Antibody Fv design against an actinomycete HTH cro/C1-type domain

The target was an HTH cro/C1-type domain-containing protein from Actinomycetes, and the sequence used may represent a single domain of it. The binding site centered on two helices and the short loop between them, a surface bearing both acidic and basic side chains.

Target sequence: MDDEMERRIGIAIRQWRIDAGLSQDELADRASLSRSAVQALETGRGSRLATLIRVLRALDRADALDALAPRTGPSPIEQLAAQRRADRRTSRAPRVGRRG

Starting Fv: VH: EVQLQQSGAELVRPGALVKLSCKASGFTYTDPVFHWVKQRPEQGLEWIGWIVTVTGKTIYDPRFRGKASITADTSSNTAYLQLSSLTSEDAAVYYCATGDGSDGVLLIYWGQGTTLTVSA VL: DIQMTQSPSSLFASLGGKVTITCKASQDISKSVAWFQHKPGKGPRLLIHYTSKLAPGIPSRFSGSGSGRDYSFSISNLEPEDIATYYCLQSYAGRTFGGGTKLEIK

Computed backbone of the complex, before any changes:
Amino acid sequence: MDDEMERRIGIAIRQWRIDAGLSQDELADRASLSRSAVQALETGRGSRLATLIRVLRALDRADALDALAPRTGPSPIEQLAAQRRADRRTSRAPRVGRRG
Amino acid sequence: EVQLQQSGAELVRPGALVKLSCKASGFTYTDPVFHWVKQRPEQGLEWIGWIVTVTGKTIYDPRFRGKASITADTSSNTAYLQLSSLTSEDAAVYYCATGDGSDGVLLIYWGQGTTLTVSA
Amino acid sequence: DIQMTQSPSSLFASLGGKVTITCKASQDISKSVAWFQHKPGKGPRLLIHYTSKLAPGIPSRFSGSGSGRDYSFSISNLEPEDIATYYCLQSYAGRTFGGGTKLEIK
């Protein structure tokens, strides 16, 4: 249900705001929104797409939109595997000084 | 109406450990944040840290790391402040505070305070 | 870590008068400041949050303003019940109280 999905988004926004230590007024100002617009988003009472995007940017969570992008590169699992291979190479022989 | 009831006064020895409690009632929301604040008569108010009860995440002022530990029991709506390795500098009144359902990060509702005395 | 320098440390004022207390942050805190009243034997009371927003039940004779690093708090039409210590609090990164201002009224 669309209402259920808006509620789930609102719960995530509210939790991210609290984890950042921000009041609703503080988030609203950072996002160039009214406090009532932030409140409506957090409670799932219908919001414009632009409101969601402004809030995500203000929370430094624009990365939450990456799941909507069509896949054109390696999957997250493939990226994690590549990172683990890179980490193994860099962690095996500590070197004196900075080195590329 | 949110009400915060803190545990009673404590008299403890240097080097000891104490655990203070703050029980909340009148909540209509599930994600409260509890703050702890220290007050010494000559030193004013100092924010110790907070706990987000739904996630268990804590944040501390750097001056209280290694001294304070904040926990919560969601089943009893109780937050705790544990202070370790007590010295005379820890003698103070300790307050808990919380926001409301709209703005949990604010310090709107306050407990009555718990006096901690440290003596040999 | 953000420091809050509150001035003055103490004030004397007359009934019916006006006082202003200031806090200067060590960096821009984007209006993330609150003001509290603290009386002996009681928990602090939130008066103002987010620079200028009155907490519920707080009369409009309390006010706040400021931006950037510089913030002010004022009480007009002073009453005997305003005898207290007042604190600013920044909430931009963590939480830090100012040093407090003790207000006495003649």

All structures were modeled, and the effects on binding are computed estimates that have not been checked by experiment. Heavy- and light-chain residues carry the prefixes H: and L:, and target residues carry none. Numbering is sequential along each chain and follows no antibody numbering scheme. Each candidate was compared with the parent sequence, meaning the best design up to that point.

In the starting model, the heavy chain faced R14, R17 and I18 of the first helix, the G21–S23 loop and Q24 just beyond it. The light chain lay mainly against D25, E26 and D29 of the second helix.

1. L:Y50F, in CDR-L2, was computed to be favorable. The tyrosine had rested against D25, E26 and D29 and hydrogen-bonded to D29. Phenylalanine gave up that bond but covered the same residues. This suggested that the ring supplied the useful contact, and that the hydroxyl may not have repaid the cost of displacing water from a carboxylate. The replacement entered the parent sequence.

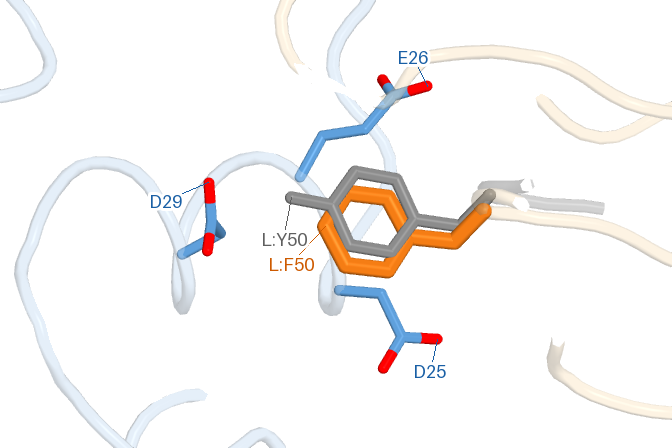
L:Y50F beside D25, E26 and D29, with the old side chain in gray, the new one in orange and target residues in blue. In every panel, a dashed line is a polar contact in that particular model; the description keeps to bonds found in a majority of the models.

2. L:S91L, in CDR-L3, was expected to hurt binding and was not kept. Serine had hydrogen-bonded to E26, whereas leucine only grazed E26 and G21. Hydrogen bonds from H:K57 to the D19 backbone and from the H:S102 backbone to Q24 also disappeared. A small polar group appeared to suit the E26 carboxylate better than a bulkier hydrocarbon.

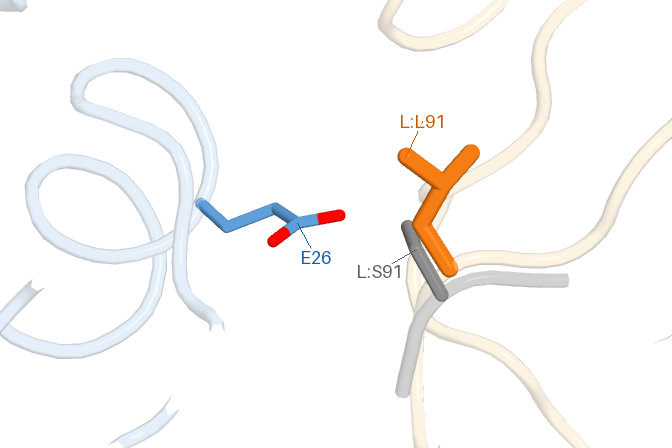
L:S91L and target residue E26.

3. The CDR-L3 replacement L:R95S was computed to be unfavorable. Arginine had reached the loop between the helices and hydrogen-bonded to the G21 backbone, but serine made no consistent contact with the target. It was probably too short to span the gap, and L:R95 was retained.

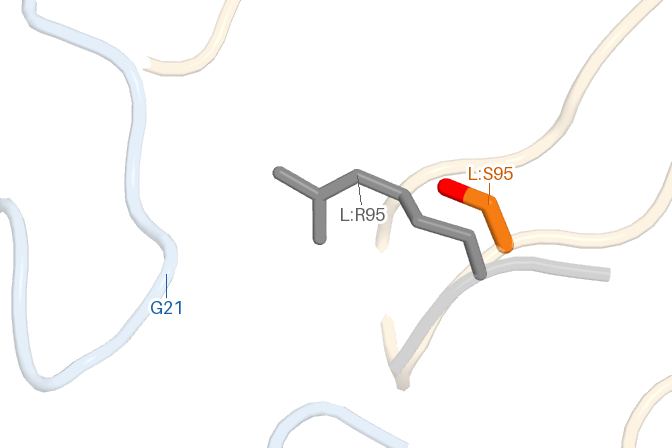
L:R95S and target residue G21.

4. For H:T55S, in CDR-H2, the computed effect was neutral. Threonine had been in marginal contact with Q15, while serine formed a hydrogen bond to D19. The new bond brought no evident advantage, perhaps because water could satisfy the same groups about as well. The parent sequence was unchanged.

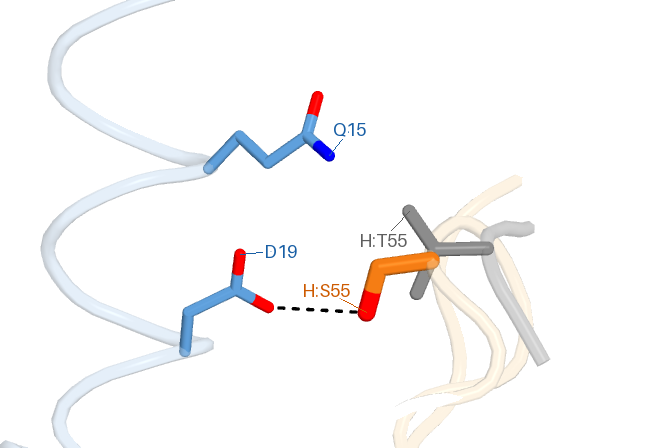
H:T55S with Q15 and D19.

5. H:V54I, also in CDR-H2, was expected to make little difference and was not adopted. Valine and isoleucine each only brushed Q15, so the extra carbon added no appreciable contact.

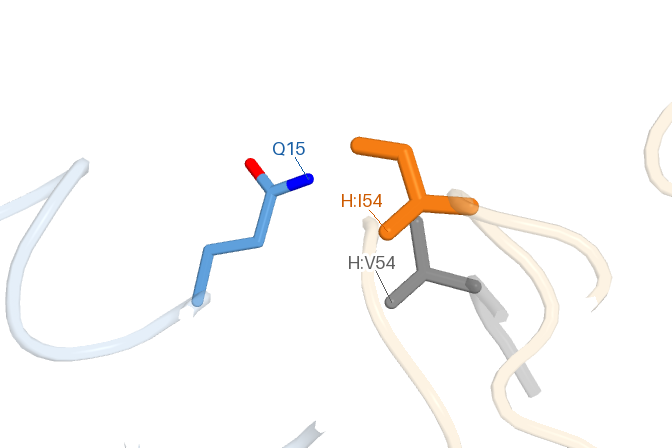
H:V54I and target residue Q15.

6. The paired replacement H:W50H/H:S102T was expected to help binding. In CDR-H2, tryptophan had lain against G21, and the smaller histidine scarcely reached it. In CDR-H3, the backbone at H:102 kept its hydrogen bond to Q24 but exchanged R17 for R14 as a partner. The neighboring H:D103 gained a backbone hydrogen bond to R17 while losing its packing against Q24. Threonine's branched side chain may have steadied a loop shape suited to these bonds, but neither replacement was tried alone, so the gain could not be assigned to either. Both were carried forward.

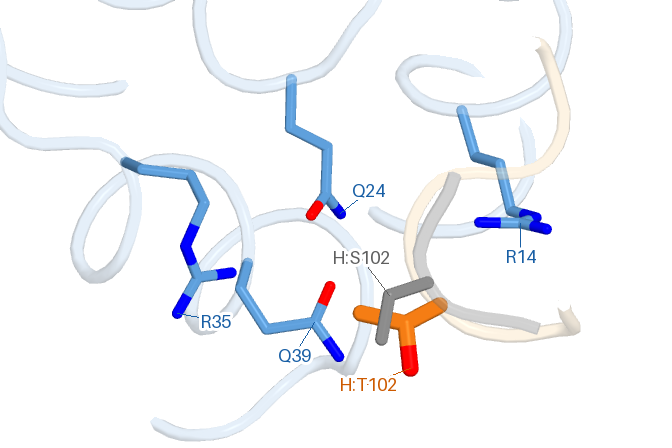
The H:S102T replacement with R14, Q24, R35 and Q39.

7. L:F50N was computed to be unfavorable, and phenylalanine stayed. Asparagine restored a hydrogen bond to D29 and remained against D25, but lacked the ring's close packing with E26 and D29. Both tyrosine and asparagine had now bonded to D29 and fared worse than phenylalanine, which implied that a broad nonpolar face was worth more here than that bond.

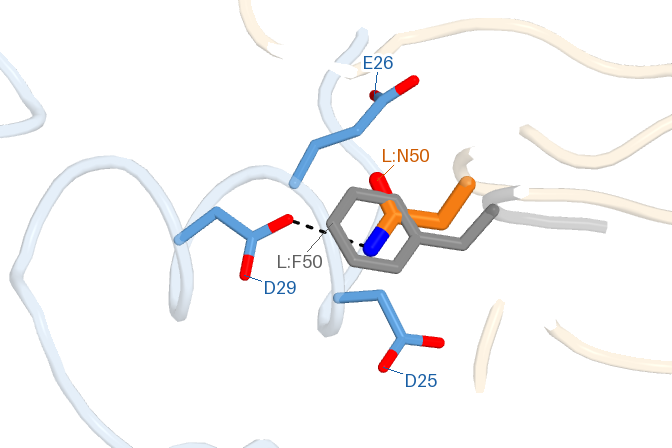
L:F50N with D25, E26 and D29.

8. L:S32R, in CDR-L1, was computed to be strongly unfavorable and was discarded. In the parent sequence, serine sat against E26. Arginine formed a salt bridge with E26 and also contacted L22, but brought its positive charge close to R30. The hydrogen bonds from the L:Y92 backbone to R30 and from L:R95 to the G21 backbone were lost. Crowding and charge repulsion plausibly outweighed the new salt bridge.

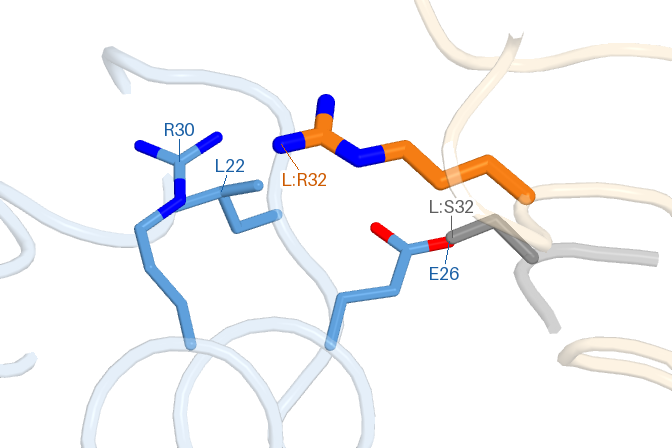
L:S32R with L22, E26 and R30.

9. H:V54H was expected to hurt binding. Where valine had made only glancing contact with Q15, histidine lay against it and formed a hydrogen bond, while H:T55 lost its own packing with Q15. The contacts did not clearly explain the result, although a polar ring may have fitted this site less well than valine or isoleucine. Valine was kept.

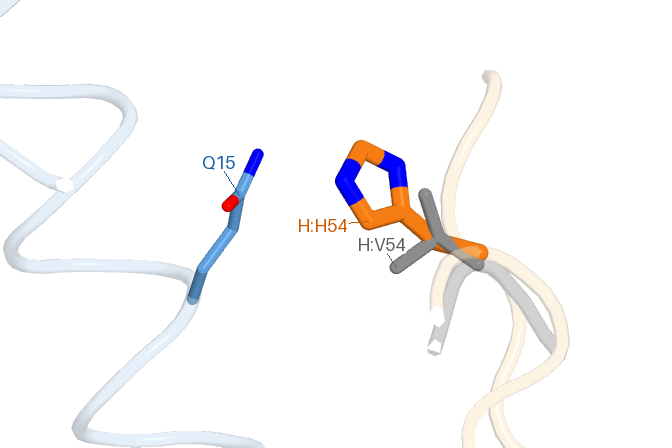
H:V54H and target residue Q15.

10. H:V105G/H:L106T, in CDR-H3, was computed to be highly unfavorable and was not retained. H:V105 had nestled among I18, G21, L22 and S23, whereas glycine kept only a faint contact with S23. H:L106 had skimmed S23, and threonine had no stable target contact. The binder shifted, and H:D100 gained a salt bridge with R14 and a backbone hydrogen bond to R17. However, H:G101 and H:T102 lost their backbone bonds to R14, and H:K57 its bond to the D19 backbone. Removal of the valine's hydrophobic contact was a likely contributor, though the two replacements were not separated.

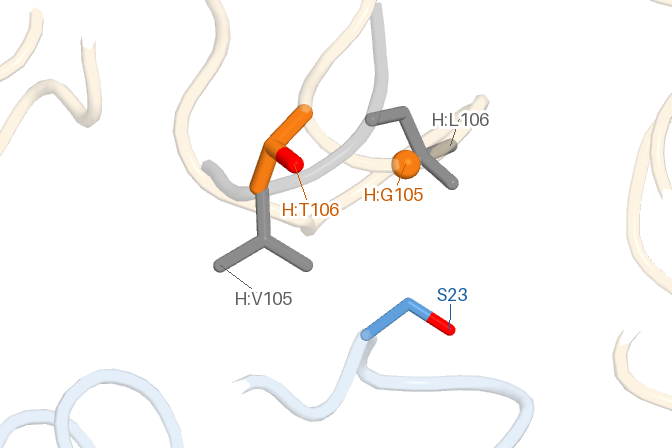
H:V105G/H:L106T near S23, with the old binder superimposed on the new pose.

11. H:G101L was expected to hurt binding severely. The glycine backbone in CDR-H3 had hydrogen-bonded to R14. With leucine, no reliable binding pose was obtained, so new contacts could not be assessed. The loop may have needed the close approach or backbone geometry that glycine allows, and H:G101 was retained.

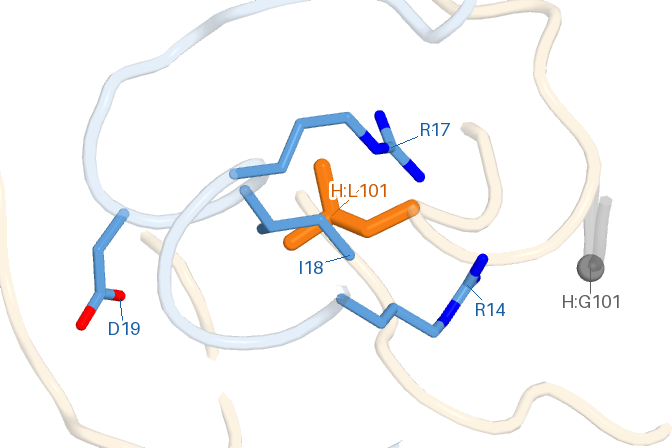
H:G101L with R14, R17, I18 and D19, the variant superimposed on the earlier design's pose.

12. For L:S32I, the computed effect was strongly unfavorable. Isoleucine contacted L22 in place of serine's partner E26, and the binder moved on the target. H:D31 gained a backbone hydrogen bond to R14, and H:T55 and H:K57 lost their hydrogen bonds with D19 while making new interactions with Q15. Because isoleucine is uncharged, bulk offered a better common explanation than charge for this result and that of L:S32R. Serine remained.

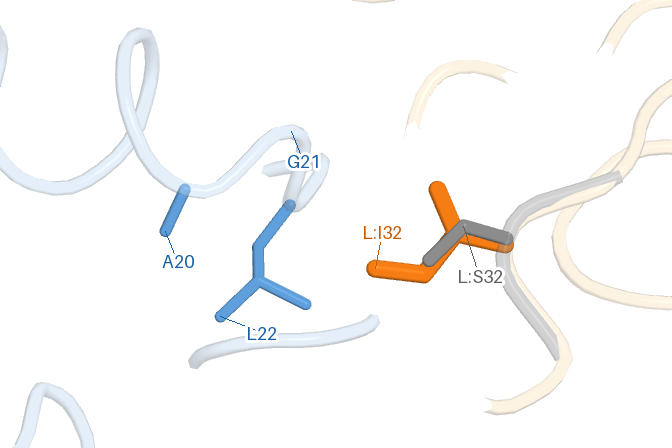
L:S32I with A20, G21 and L22, the old binder superimposed on the new pose.

13. H:V52N, in CDR-H2, was computed to be favorable. Valine had offered only nonpolar contact with I18. Asparagine preserved that contact and added hydrogen bonds to Q15 and D19. Nearby, H:V33 closed against I18 and H:V54 against Q15, and H:K57 traded its bond to the D19 backbone for a salt bridge with that residue, although H:V105 lost contact with L22. A compact amide appeared well matched to a helix face where polar side chains flank a hydrophobic one. This candidate became the parent sequence.

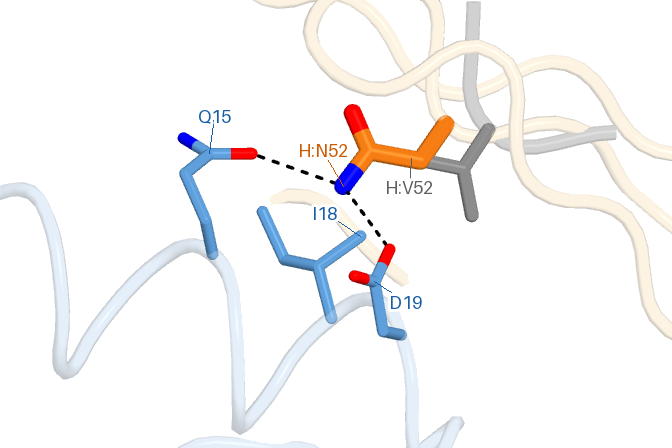
H:V52N with Q15, I18 and D19.

14. H:V105P was expected to hurt binding and was not carried forward. Valine had contacted I18 and S23, while proline contacted I18, G21 and L22, and H:I59 gained contact with A20. The backbone hydrogen bonds from H:T102 to Q24 and from H:D103 to R17 were lost, as was the H:K57 salt bridge with D19. Proline's constrained backbone may have distorted CDR-H3, so that nonpolar contact came at the expense of the loop's polar bonds.

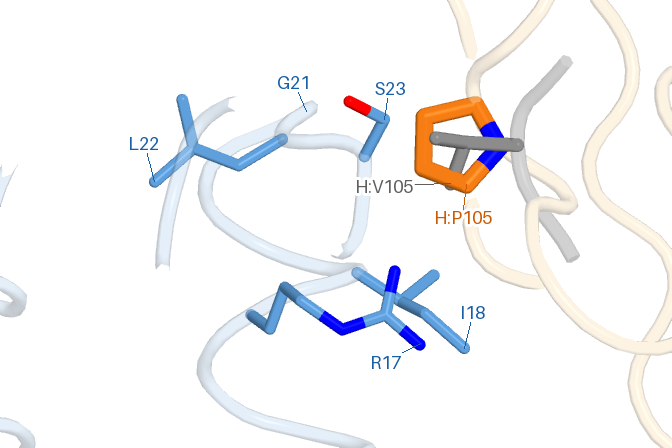
H:V105P with R17, I18, G21, L22 and S23.

15. L:Y92R, in CDR-L3, was computed to be about neutral, leaving the parent sequence in place. The tyrosine backbone had hydrogen-bonded to R30. Arginine lacked that bond and placed a like charge near R30, and the H:K57 salt bridge with D19 was also lost. The contacts did not explain why these changes were tolerated.

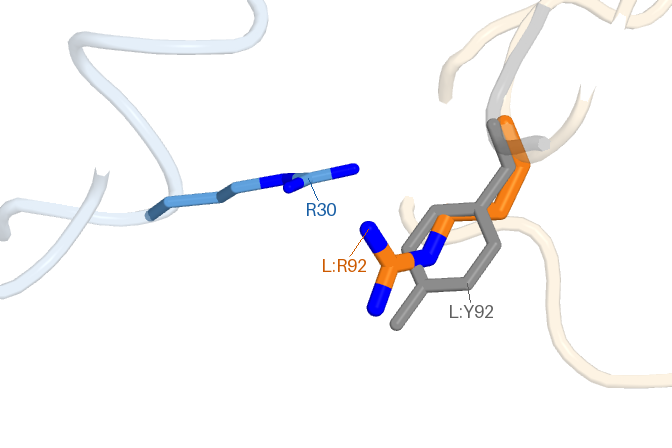
L:Y92R and target residue R30.

16. H:D103E/H:L106V was computed to be very unfavorable and was set aside. H:D103 had formed a salt bridge and a backbone hydrogen bond with R17, rested against S23 and bonded to the Q24 backbone. Glutamate made none of these contacts and paired with R35 instead. Valine at H:106 met S23 more closely than leucine had, but H:T102 lost its backbone bond to R14, and the packing of H:V105 with I18 and of H:T55 with D19 was lost. The longer acid probably did not fit the aspartate's site, although its effect was not isolated.

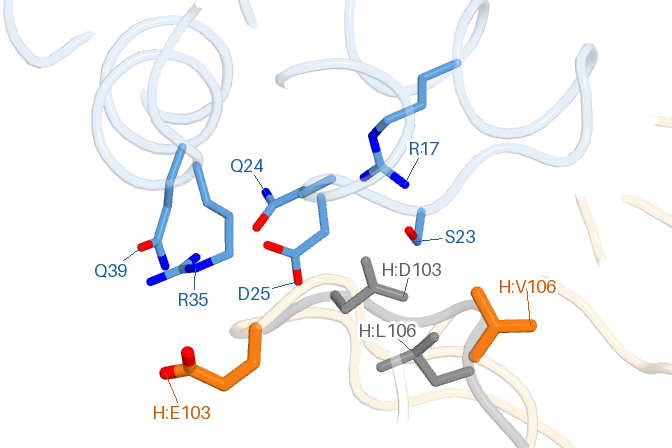
H:D103E/H:L106V with R17, S23, Q24, D25, R35 and Q39.

17. H:D103S/L:F50L was expected to hurt binding greatly. It removed both the carboxylate that paired with R17 and the aromatic ring that covered D25, E26 and D29. Modeling yielded no dependable pose, so the contacts of serine and leucine were unknown. Either replacement or both could have been responsible, and neither was kept.

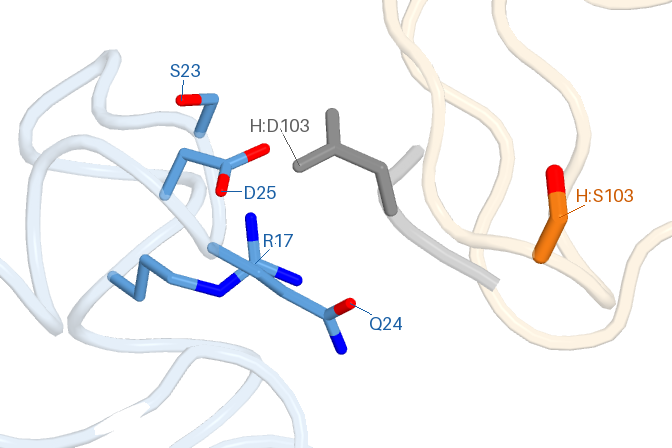
The H:D103S replacement with R17, S23, Q24 and D25, the variant superimposed on the earlier design's pose.

18. L:S32K was computed to be strongly unfavorable and was not adopted. Like serine, lysine lay against E26, but it formed no salt bridge and its charge came close to R30. The L:Y92 backbone bond to R30 and the packing of H:T55 with D19 were lost, while H:L106 gained contact with S23. Arginine, isoleucine and lysine had all fared much worse than serine, consistent with limited room at L:32 and a possible added penalty for positive charge.

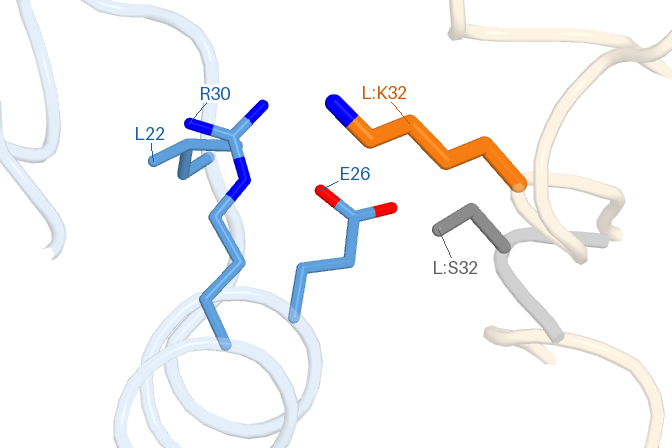
L:S32K with L22, E26 and R30.

The best design overall was candidate 13, which carried H:W50H/H:V52N/H:S102T/L:Y50F. It was computed to be far more favorable than the starting Fv, and its interface was predicted with confidence.

Final Fv: VH: EVQLQQSGAELVRPGALVKLSCKASGFTYTDPVFHWVKQRPEQGLEWIGHINTVTGKTIYDPRFRGKASITADTSSNTAYLQLSSLTSEDAAVYYCATGDGTDGVLLIYWGQGTTLTVSA VL: DIQMTQSPSSLFASLGGKVTITCKASQDISKSVAWFQHKPGKGPRLLIHFTSKLAPGIPSRFSGSGSGRDYSFSISNLEPEDIATYYCLQSYAGRTFGGGTKLEIK

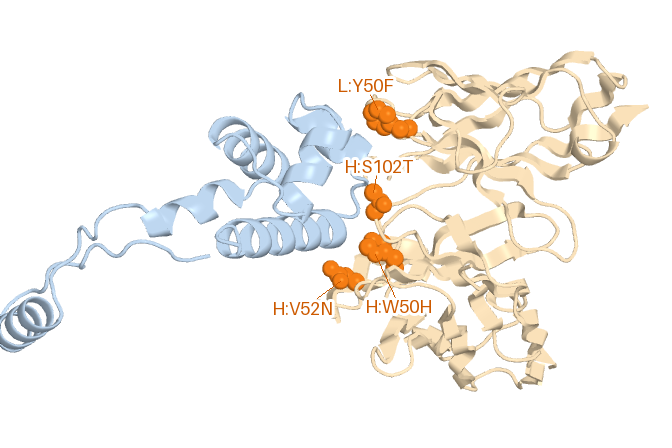
The whole final complex, with the target in pale blue, the binder in pale orange and side chains that differ from the start as orange spheres.

Overall, the predictions favored a CDR-H3 that presented its backbone to R14, R17 and Q24, with glycine at H:101, a short acid at H:103 for R17, and valine at H:105 against I18 and S23. Support for the aspartate came from its contacts and from paired replacements only, and H:T102 was favored only in combination with H:H50. Along the first helix, a small amide at H:52 was preferred for reaching Q15 and D19 while still touching I18. Salt bridges from H:D31 to R14 and H:K57 to D19 accompanied it in the final model, though neither position was varied. Conservative replacements at H:54 and H:55 made little difference.

At the loop and second helix, the predictions favored a long hydrogen-bond donor at L:95 for the G21 backbone, small serines at L:32 and L:91 beside E26, and a nonpolar aromatic ring at L:50 over D25, E26 and D29, with the unvaried L:K53 pairing with D25. They disfavored bulk at L:32, L:91 and H:101, histidine at H:54, proline at H:105, and the paired replacements that removed H:D103 or H:V105. An added hydrogen bond or salt bridge was not enough in itself, and was generally not expected to help when it displaced packing or neighboring backbone bonds.